A binder for this site on the PemK-like protein from Rhodobacterales has to reconcile different kinds of chemistry. Aliphatic and aromatic side chains, which can be buried against a nonpolar partner, lie among polar and charged groups that give up water only at a cost. All outcomes described here are predictions drawn from models of the target–binder complex, and none was measured.

The target sequence was: MTDSDTPKIGQVWRYPYLWSHEADAGRIEGAKQRPTAVSLLTTNKEGEDVVMLVPLTTLDPAGNPFAVKVPETELRRAGLDPAVQAWVIANEYNFEAYKRTYYLEPGAHQGQFSSMFIKLVQGKMVEAIKSRKAKGVSRN

The starting binder, a helical miniprotein of 75 residues, was: MKTFEENAKEAVEFIKRLKKKGISDAAILAQVEHEYEPDMSDEDIDDLMQLAQEQLASGGDLDDVLAAFMRRRSQ

Predicted complex (target, then binder):
């Protein structure tokens, strides 16, 4: 994978995201491609580069303290329709060793959030992880 | 089958490696949870995260630090 193909923090990709409730029900494939943001990068015990991805939704997440409304300017940066309200859900994520999966295809990279906005998303994700309220789903 | 002590040592080594690579503490915590749950409690993982940070800062002997941790845990 070249540097131009490497997922970078803040990038928004069309990704076959799998929600935790779908995974709990035994599903191994996401129902559809959806806008999904690269939030954190890490490494597993095998030394492989791992991406942690958070989903966007247009469904009002009322009552979820980890939802982050995406401002109109950030929707445009992400390659999304600025007329449609959306939220990042920071207490759910998918993770994968991206060099051995097919889900992050070059044609699926549609935009990138500003560093300020992705840091806000990361802050909510950090809060969810540290309080043990985040749910991670492996795509490997 | 690894013992808890063997897993704890492996986990501290892993955390230290990730910290040296500049990976954020939240990403490290999430990754350690994925690698070591359910064999380690949330409290044990938090303790090992702190222990790795302290050991990196002090340069102390990892085996001595782990032995002290295991003694405290058993109380």
């Amino acid at each position: 994978m070249t540097d131009s193909d490497t997922p970078k923090i803040g990038q928004v990709w069309r990704y076959p995201y799998l929600w935790s409730h779908e995974a709990d029900a035994g599903r191994i494939e996401g129902a559809k491609q959806r806008p999904t943001a690269v939030s954190l990068l890490t490494t597993n015990k095998e030394g492989e580069d791992v991406v942690m991805l958070v989903p966007l939704t247009t469904l009002d997440p009322a009552g979820n303290p980890f939802a982050v409304k995406v401002p109109e300017t950030e929707l445009r940066r992400a390659g999304l329709d600025p007329a449609v309200q959306a939220w990042v859900i920071a207490n759910e994520y998918n993770f994968e060793a991206y060099k051995r999966t097919y889900y992050l295809e070059p044609g699926a990279h549609q935009g990138q959030f500003s560093s300020m906005f992705i840091k806000l998303v990361q802050g909510k994700m950090v809060e969810a992880i540290k309080s043990r309220k985040a749910k991670g789903v492996s795509r490997n | 089958m690894k013992t808890f002590e063997e897993n704890a040592k492996e986990a501290v080594e892993f955390i230290k490696r990730l910290k040296k690579k500049g990976i954020s503490d939240a990403a490290i915590l999430a990754q350690v949870e994925h690698e070591y749950e359910p064999d380690m409690s949330d409290e044990d993982i938090d303790d090992l995260m702190q222990l790795a940070q302290e050991q990196l800062a002090s340069g102390g002997d990892l085996d001595d630090v782990l032995a002290a941790f295991m003694r405290r845990r058993s109380q």

On the target, Leu40, Met52, Tyr93, Phe95 and Ile129 offered nonpolar surface, a polar stretch ran from Thr42 to Glu46, and Lys130 and Arg132 added positive charge. The binder met the polar stretch with its first and second helices, the nonpolar surface with its second, and Arg132 with its second and third. Each step substituted binder residues in the current lead, initially the starting design, and was compared with that lead.

In the first step, Phe14Ile + Tyr36Phe was predicted to diminish binding. Phe14, in the first helix, had rested against the target's Asn44 and Lys45, and Tyr36, in the second, against Lys45. Neither replacement kept a lasting contact, and the salt bridge from the binder's Glu10 to Lys45 disappeared. New hydrogen bonds to the target's Thr43 apparently did not compensate.

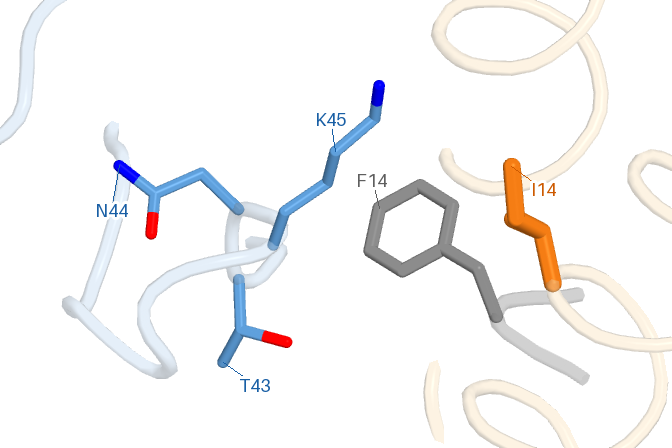
Phe14Ile beside the target's Thr43, Asn44 and Lys45, with the old side chain in gray, the new one in orange and target residues in blue. In every panel, a dashed line is a polar contact in that particular model; a bond that most other predictions lack is treated as absent in the text.

With Ile23Lys, the modelled interface deteriorated. Both side chains at this loop position lay against the target's Thr42, so the local contacts offered no explanation. Farther away, the binder's Asp46 lost its salt bridge to the target's Arg132.

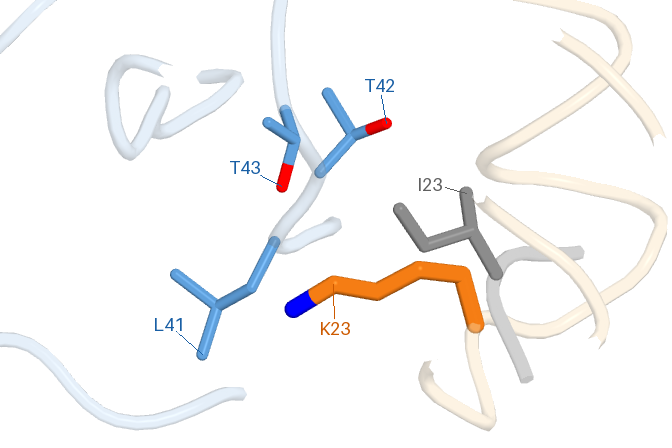
Ile23Lys with the target's Leu41, Thr42 and Thr43.

Phe14Ser + Leu29Trp + His34Met was strongly disfavored by the calculation. The original residues had touched the target at Asn44 and Lys45, at Lys130, and at Phe95, respectively. The variant could not be placed reliably, and no single substitution could be blamed.

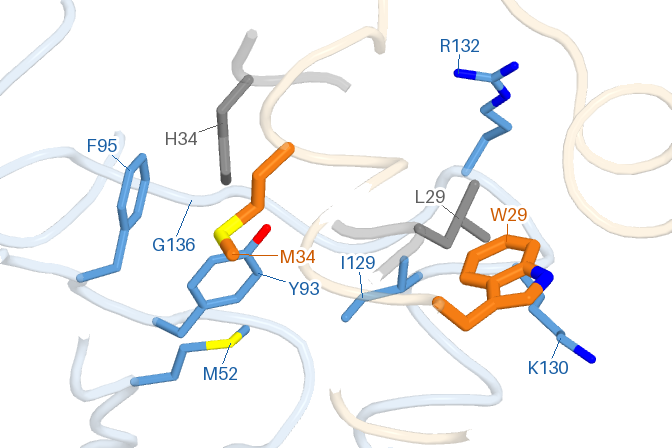
His34Met and Leu29Trp near the target's Tyr93, Phe95, Ile129 and Lys130.

Asp42Asn left predicted binding essentially unchanged. In the third helix, the aspartate had only grazed the target's Arg132, whereas the asparagine lay against it and hydrogen-bonded through both side chain and backbone. The binder's Ala30 meanwhile lost touch with the target's Met52, perhaps offsetting the gain. The starting design remained the current lead.

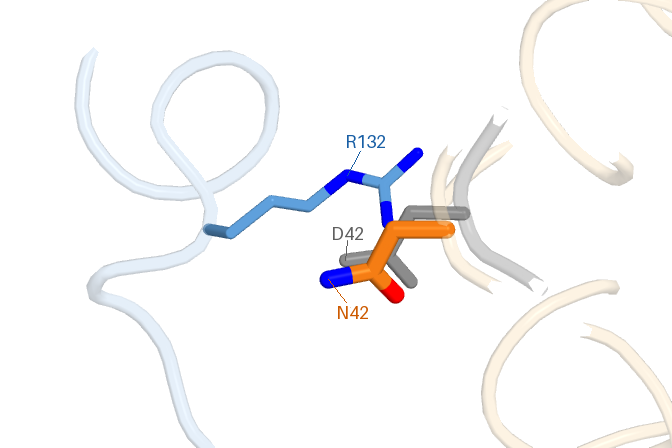
Asp42Asn and the target's Arg132.

Leu29Tyr + Ala30Asp was expected to be a much weaker binder, and yielded no dependable model of the complex. Leu29 had contacted the target's Lys130, while Ala30 had faced its Met52 and Ile129. Burying a carboxylate against those nonpolar side chains would plausibly be costly, although the larger tyrosine may also have contributed.

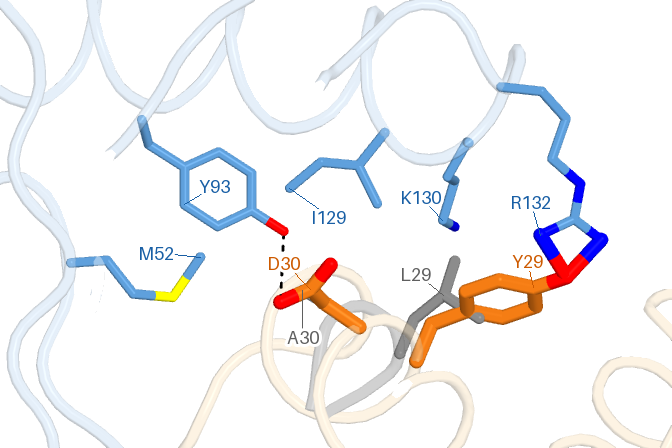
Ala30Asp and Leu29Tyr near the target's Met52, Ile129 and Lys130.

On introducing Phe14Tyr + Gln31Ser + Gln50Asp, the modelled interface improved. Tyr14 retained the ring's contacts with the target's Asn44 and Lys45 and added a hydrogen bond to the Thr43 backbone. Ser31 exchanged glutamine's contacts with the target's Thr43 and Asn44 for a hydrogen bond to Thr42. Asp50 formed a salt bridge with the target's Arg132 from a previously unengaged position in the third helix, and the binder's Glu33 gained a hydrogen bond to the target's Tyr93. The substitutions could not be credited separately, and all three passed into the current lead.

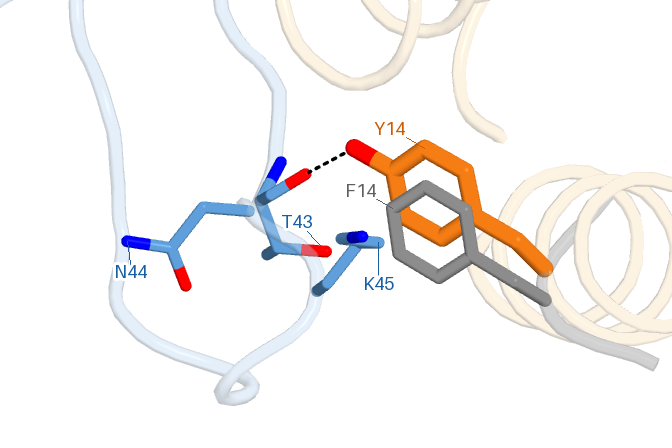
Phe14Tyr beside the target's Thr43, Asn44 and Lys45.

The modelled interaction got weaker with Glu10Asp. The glutamate, in the first helix, had formed a salt bridge with the target's Lys45, but the aspartate made no persistent contact. Being a methylene shorter, it probably could not carry the same charge far enough.

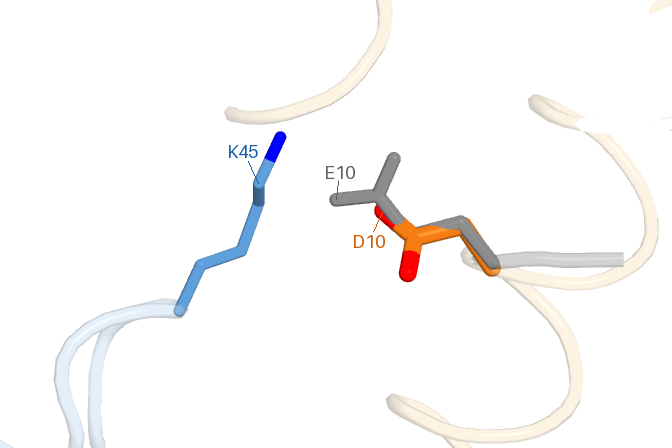
Glu10Asp and the target's Lys45.

Tyr14Val + Ala27Ser + His34Trp was predicted to diminish binding sharply, and no credible binding mode emerged. Valine could not supply tyrosine's hydrogen bond to the target's Thr43, serine put a hydroxyl where alanine had met its Leu40, and tryptophan added bulk where histidine had met its Phe95 and Ser138. Any of these might have been responsible.

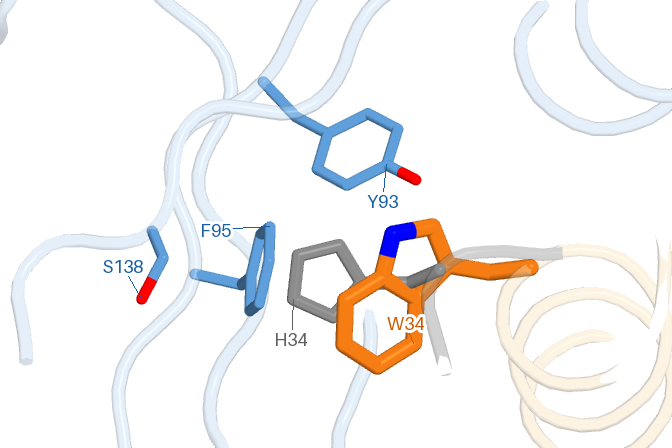
His34Trp with the target's Tyr93, Phe95 and Ser138.

The calculation favored Ile23Lys + His34Ser, which became the current lead. Lys23 kept the loop's contact with the target's Thr42. Ser34 lay against the target's Tyr93 and Phe95, where histidine had touched Phe95 and Ser138, and the neighboring Glu33 gained contact with the target's Ile129. A small residue may have let the second helix settle against the aromatic pair. Since Ile23Lys alone had been disfavored, serine was the likelier source of the gain, though that earlier test used a different lead.

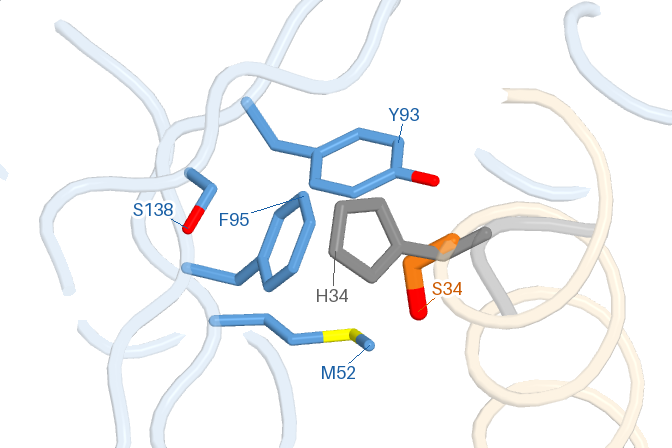
His34Ser near the target's Met52, Tyr93, Phe95 and Ser138.

Under Lys21Leu + Ala27Ser + Glu33Lys, the modelled interface deteriorated greatly. Position 21 remained at the fringe of the target's Thr43, and Ser27 gained a hydrogen bond to its Leu41 backbone. Lys33 still touched the target's Ile129 but lost the hydrogen bond to Tyr93, while the binder's Asp46 and Asp50 lost contacts with the target's Arg132. Reversing a charge near that arginine was a plausible cause, but was not tested alone.

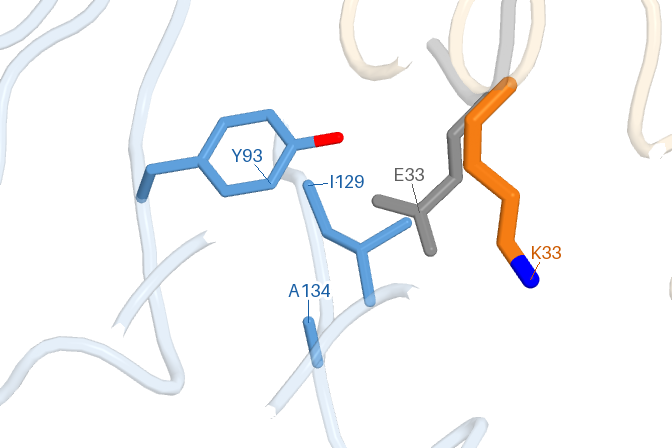
Glu33Lys with the target's Tyr93, Ile129 and Ala134.

Ser34His + Glu43Ser was expected to be a weaker binder. The restored histidine touched the target's Tyr93 and Phe95, as serine had, and binder position 43 made no regular contact in either form. The contacts did not explain the decline, although it was consistent with a preference for a small residue at position 34.

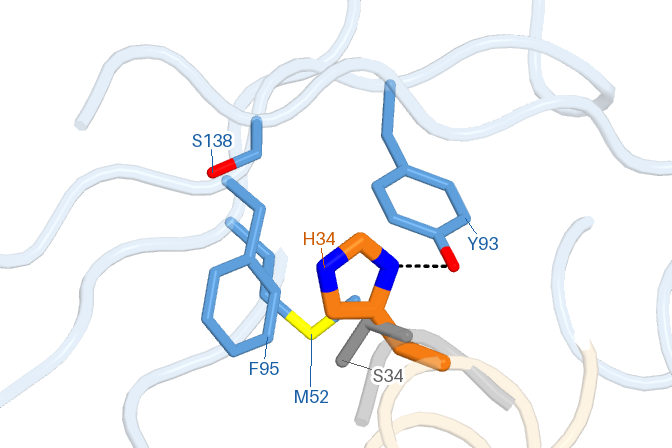
Ser34His near the target's Met52, Tyr93, Phe95 and Ser138.

Glu35Asp was disfavored by the calculation. The shorter acid, in the second helix, still lay against the target's Asn44 and Lys45, remained near the like charge of Glu46, and even added a hydrogen bond to the Lys45 backbone. The binder's Glu33, however, lost contact with the target's Ile129, suggesting that the local fit came at a cost elsewhere along the helix.

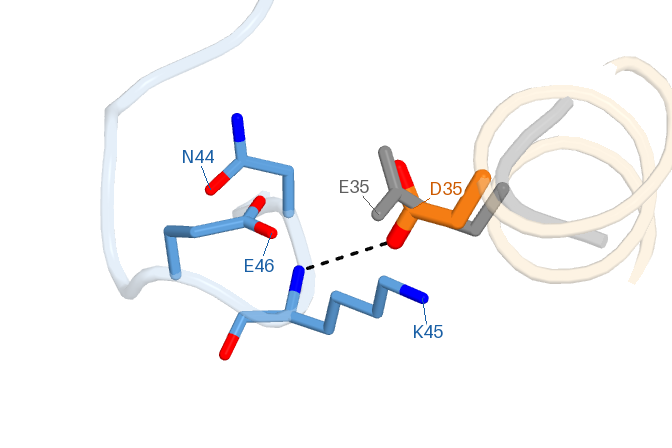
Glu35Asp with the target's Asn44, Lys45 and Glu46.

Leu29Gly made the modelled interaction far weaker. Leucine had rested against the target's Lys130, whereas glycine merely brushed Ile129. The target's Arg132 also lost its salt bridge with the binder's Asp50 and its hydrogen bond with the Asp46 backbone. Glycine removes nonpolar surface and tends to destabilize helices, and either effect could have loosened this side of the interface.

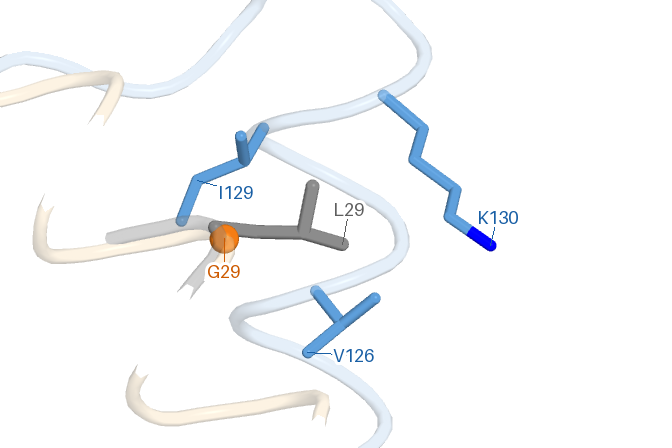
Leu29Gly near the target's Val126, Ile129 and Lys130.

Tyr36Leu + Asp50Pro was predicted to diminish binding. Leucine scarcely reached the target's Lys45, which tyrosine had lain against, and that lysine exchanged the binder's Glu10 for Asp39 as its salt-bridge partner. Proline removed the salt bridge from position 50 to the target's Arg132 and, lacking an amide hydrogen, may have distorted the third helix.

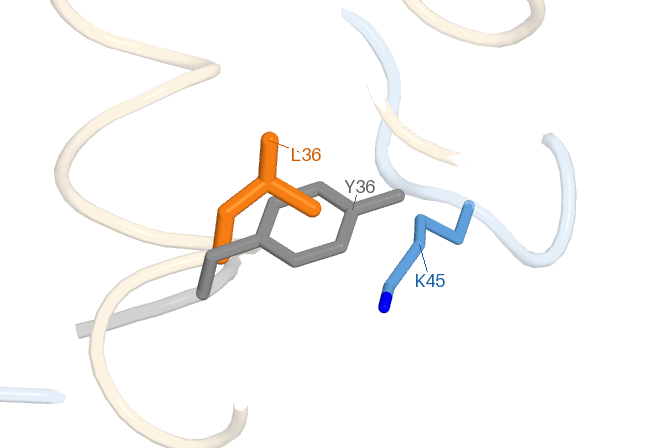
Tyr36Leu and the target's Lys45.

The modelled interface deteriorated with Ala30Phe. Alanine had touched the target's Met52, while the ring also reached Leu40, Tyr93, Met125, Val126 and Ile129. Yet the binder's Glu33 lost its hydrogen bond to the target's Tyr93, and Asp46 lost contacts with the target's Arg132. The ring suited the patch chemically but may have been too large for its neighbors to stay seated.

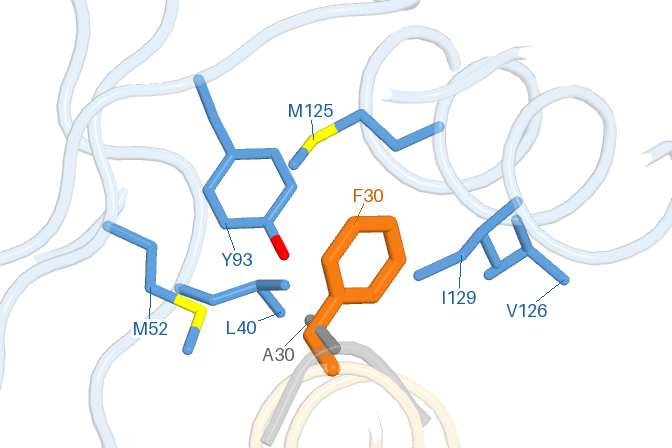
Ala30Phe among the target's Leu40, Met52, Tyr93, Met125, Val126 and Ile129.

Glu33His was predicted to boost binding and was carried into the current lead. Histidine preserved the hydrogen bond to the target's Tyr93 and the contact with Ile129, while also settling against Tyr93 and Ala134. The backbone of the binder's Ser34 gained a hydrogen bond to the same tyrosine. A largely neutral ring able to hydrogen-bond seemed to suit this partly nonpolar surface better than a carboxylate, even though the target's Arg132 lost its salt bridge with Asp50 and its hydrogen bond with the Asp46 backbone.

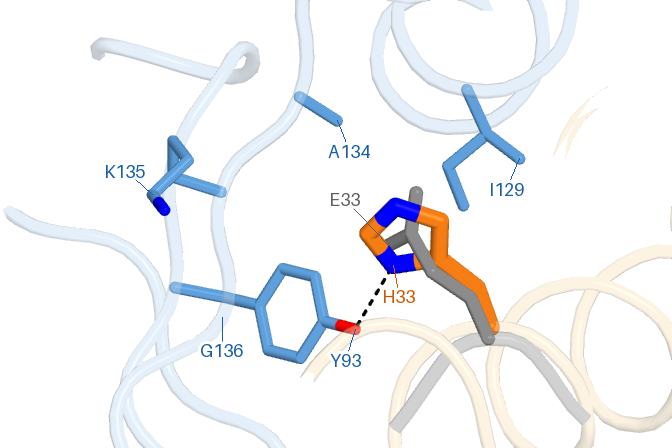
Glu33His with the target's Tyr93, Ile129 and Ala134.

With Asp46Asn + Ala52Thr + Gln53Glu, all in the third helix, the modelled interaction got weaker. Neutralizing Asp46 removed its salt bridge to the target's Arg132, leaving an asparagine that only skimmed Lys130. Glu53 lost glutamine's contact with that lysine, despite its complementary charge, and binder position 52 stayed out of the interface. Either loss could have mattered.

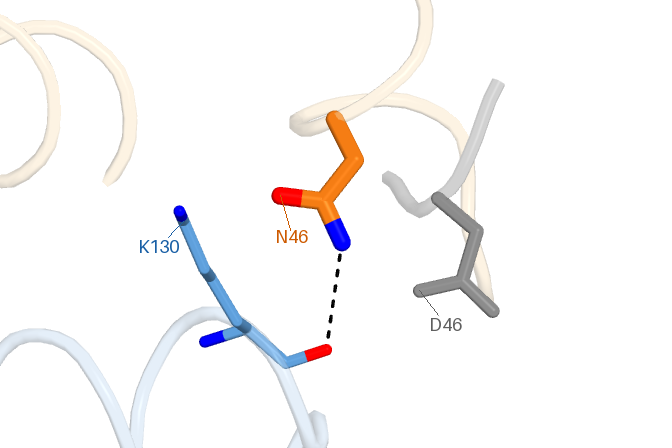
Asp46Asn near the target's Lys130, with the old binder superimposed on the new pose.

The calculation strongly disfavored Leu29Asn + Glu35Asp + Glu37Met. Position 29 only grazed the target's Val126 and Lys130 before and after, and position 37 remained unengaged. Asp35 lost the glutamate's hold on the target's Asn44 and Lys45. The binder's Glu10 also lost its salt bridge to Lys45, and His33 its hydrogen bond to the target's Tyr93, so the disruption appeared to span the site.

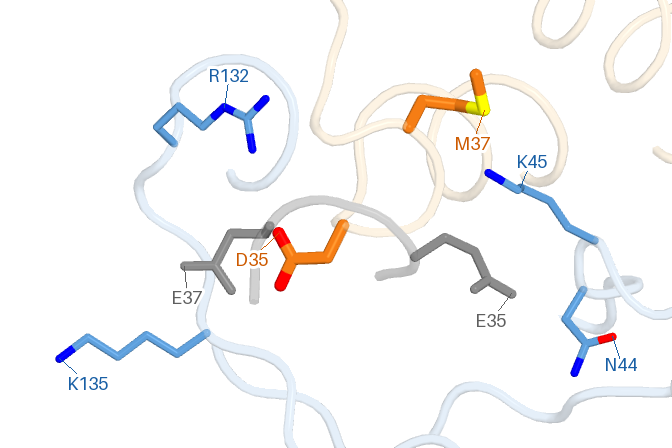
Glu35Asp and Glu37Met with the target's Asn44, Lys45, Arg132 and Lys135.

Lys19Leu + Gln53Glu was expected to be a weaker binder. Position 19, in the first helix, had no stable target contact in either form. Glu53 again lost touch with the target's Lys130, and the binder's Asp46, though unchanged, lost its salt bridge to the target's Arg132. The recurrence cast suspicion on Gln53Glu, which was never tested alone.

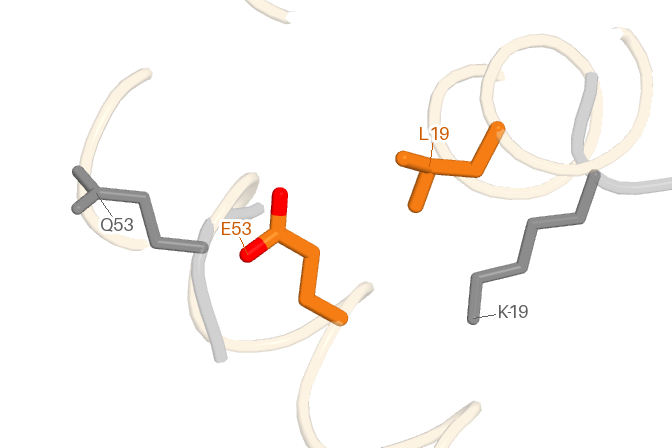
Gln53Glu and Lys19Leu, with the old binder superimposed on the new pose and no target residue near enough to be drawn.

The best design overall therefore carried Phe14Tyr + Ile23Lys + Gln31Ser + Glu33His + His34Ser + Gln50Asp. It was expected to be a far stronger binder than the starting design, and its interface was modelled with confidence.

Its sequence was: MKTFEENAKEAVEYIKRLKKKGKSDAAILASVHSEYEPDMSDEDIDDLMDLAQEQLASGGDLDDVLAAFMRRRSQ

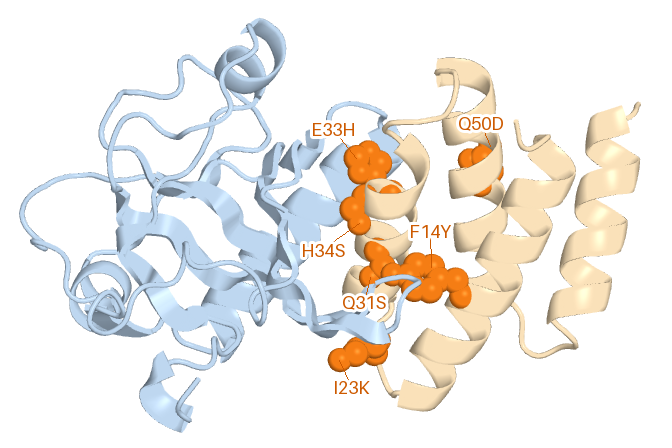
The final complex, with the target in pale blue, the binder in pale orange and side chains that differ from the start as orange spheres.

Along the target's Thr42 to Lys45, the predictions favored long acids at binder positions 10 and 35, and a design with tyrosines at 14 and 36 and a hydrogen-bonding serine at 31. Against the target's Met52, Tyr93, Phe95 and Ile129, they favored a small nonpolar residue at position 30, histidine at 33 and, less directly, a small residue at 34. Beside the target's Lys130 and Arg132, they supported keeping Leu29, Gln53 and the acidic Asp46, whereas the salt bridge from Asp50 proved dispensable.

The clearest things to avoid were shortening the acids at 10 and 35, placing glycine at 29 and crowding position 30 with a phenyl ring. Combined substitutions also cautioned against a charge at 30, lysine at 33, bulk at 34 and glutamate at 53. Additional contacts were not enough in themselves, and the predictions favored side chains that fitted locally while leaving the binder engaged with the target's Lys45, Tyr93 and Arg132.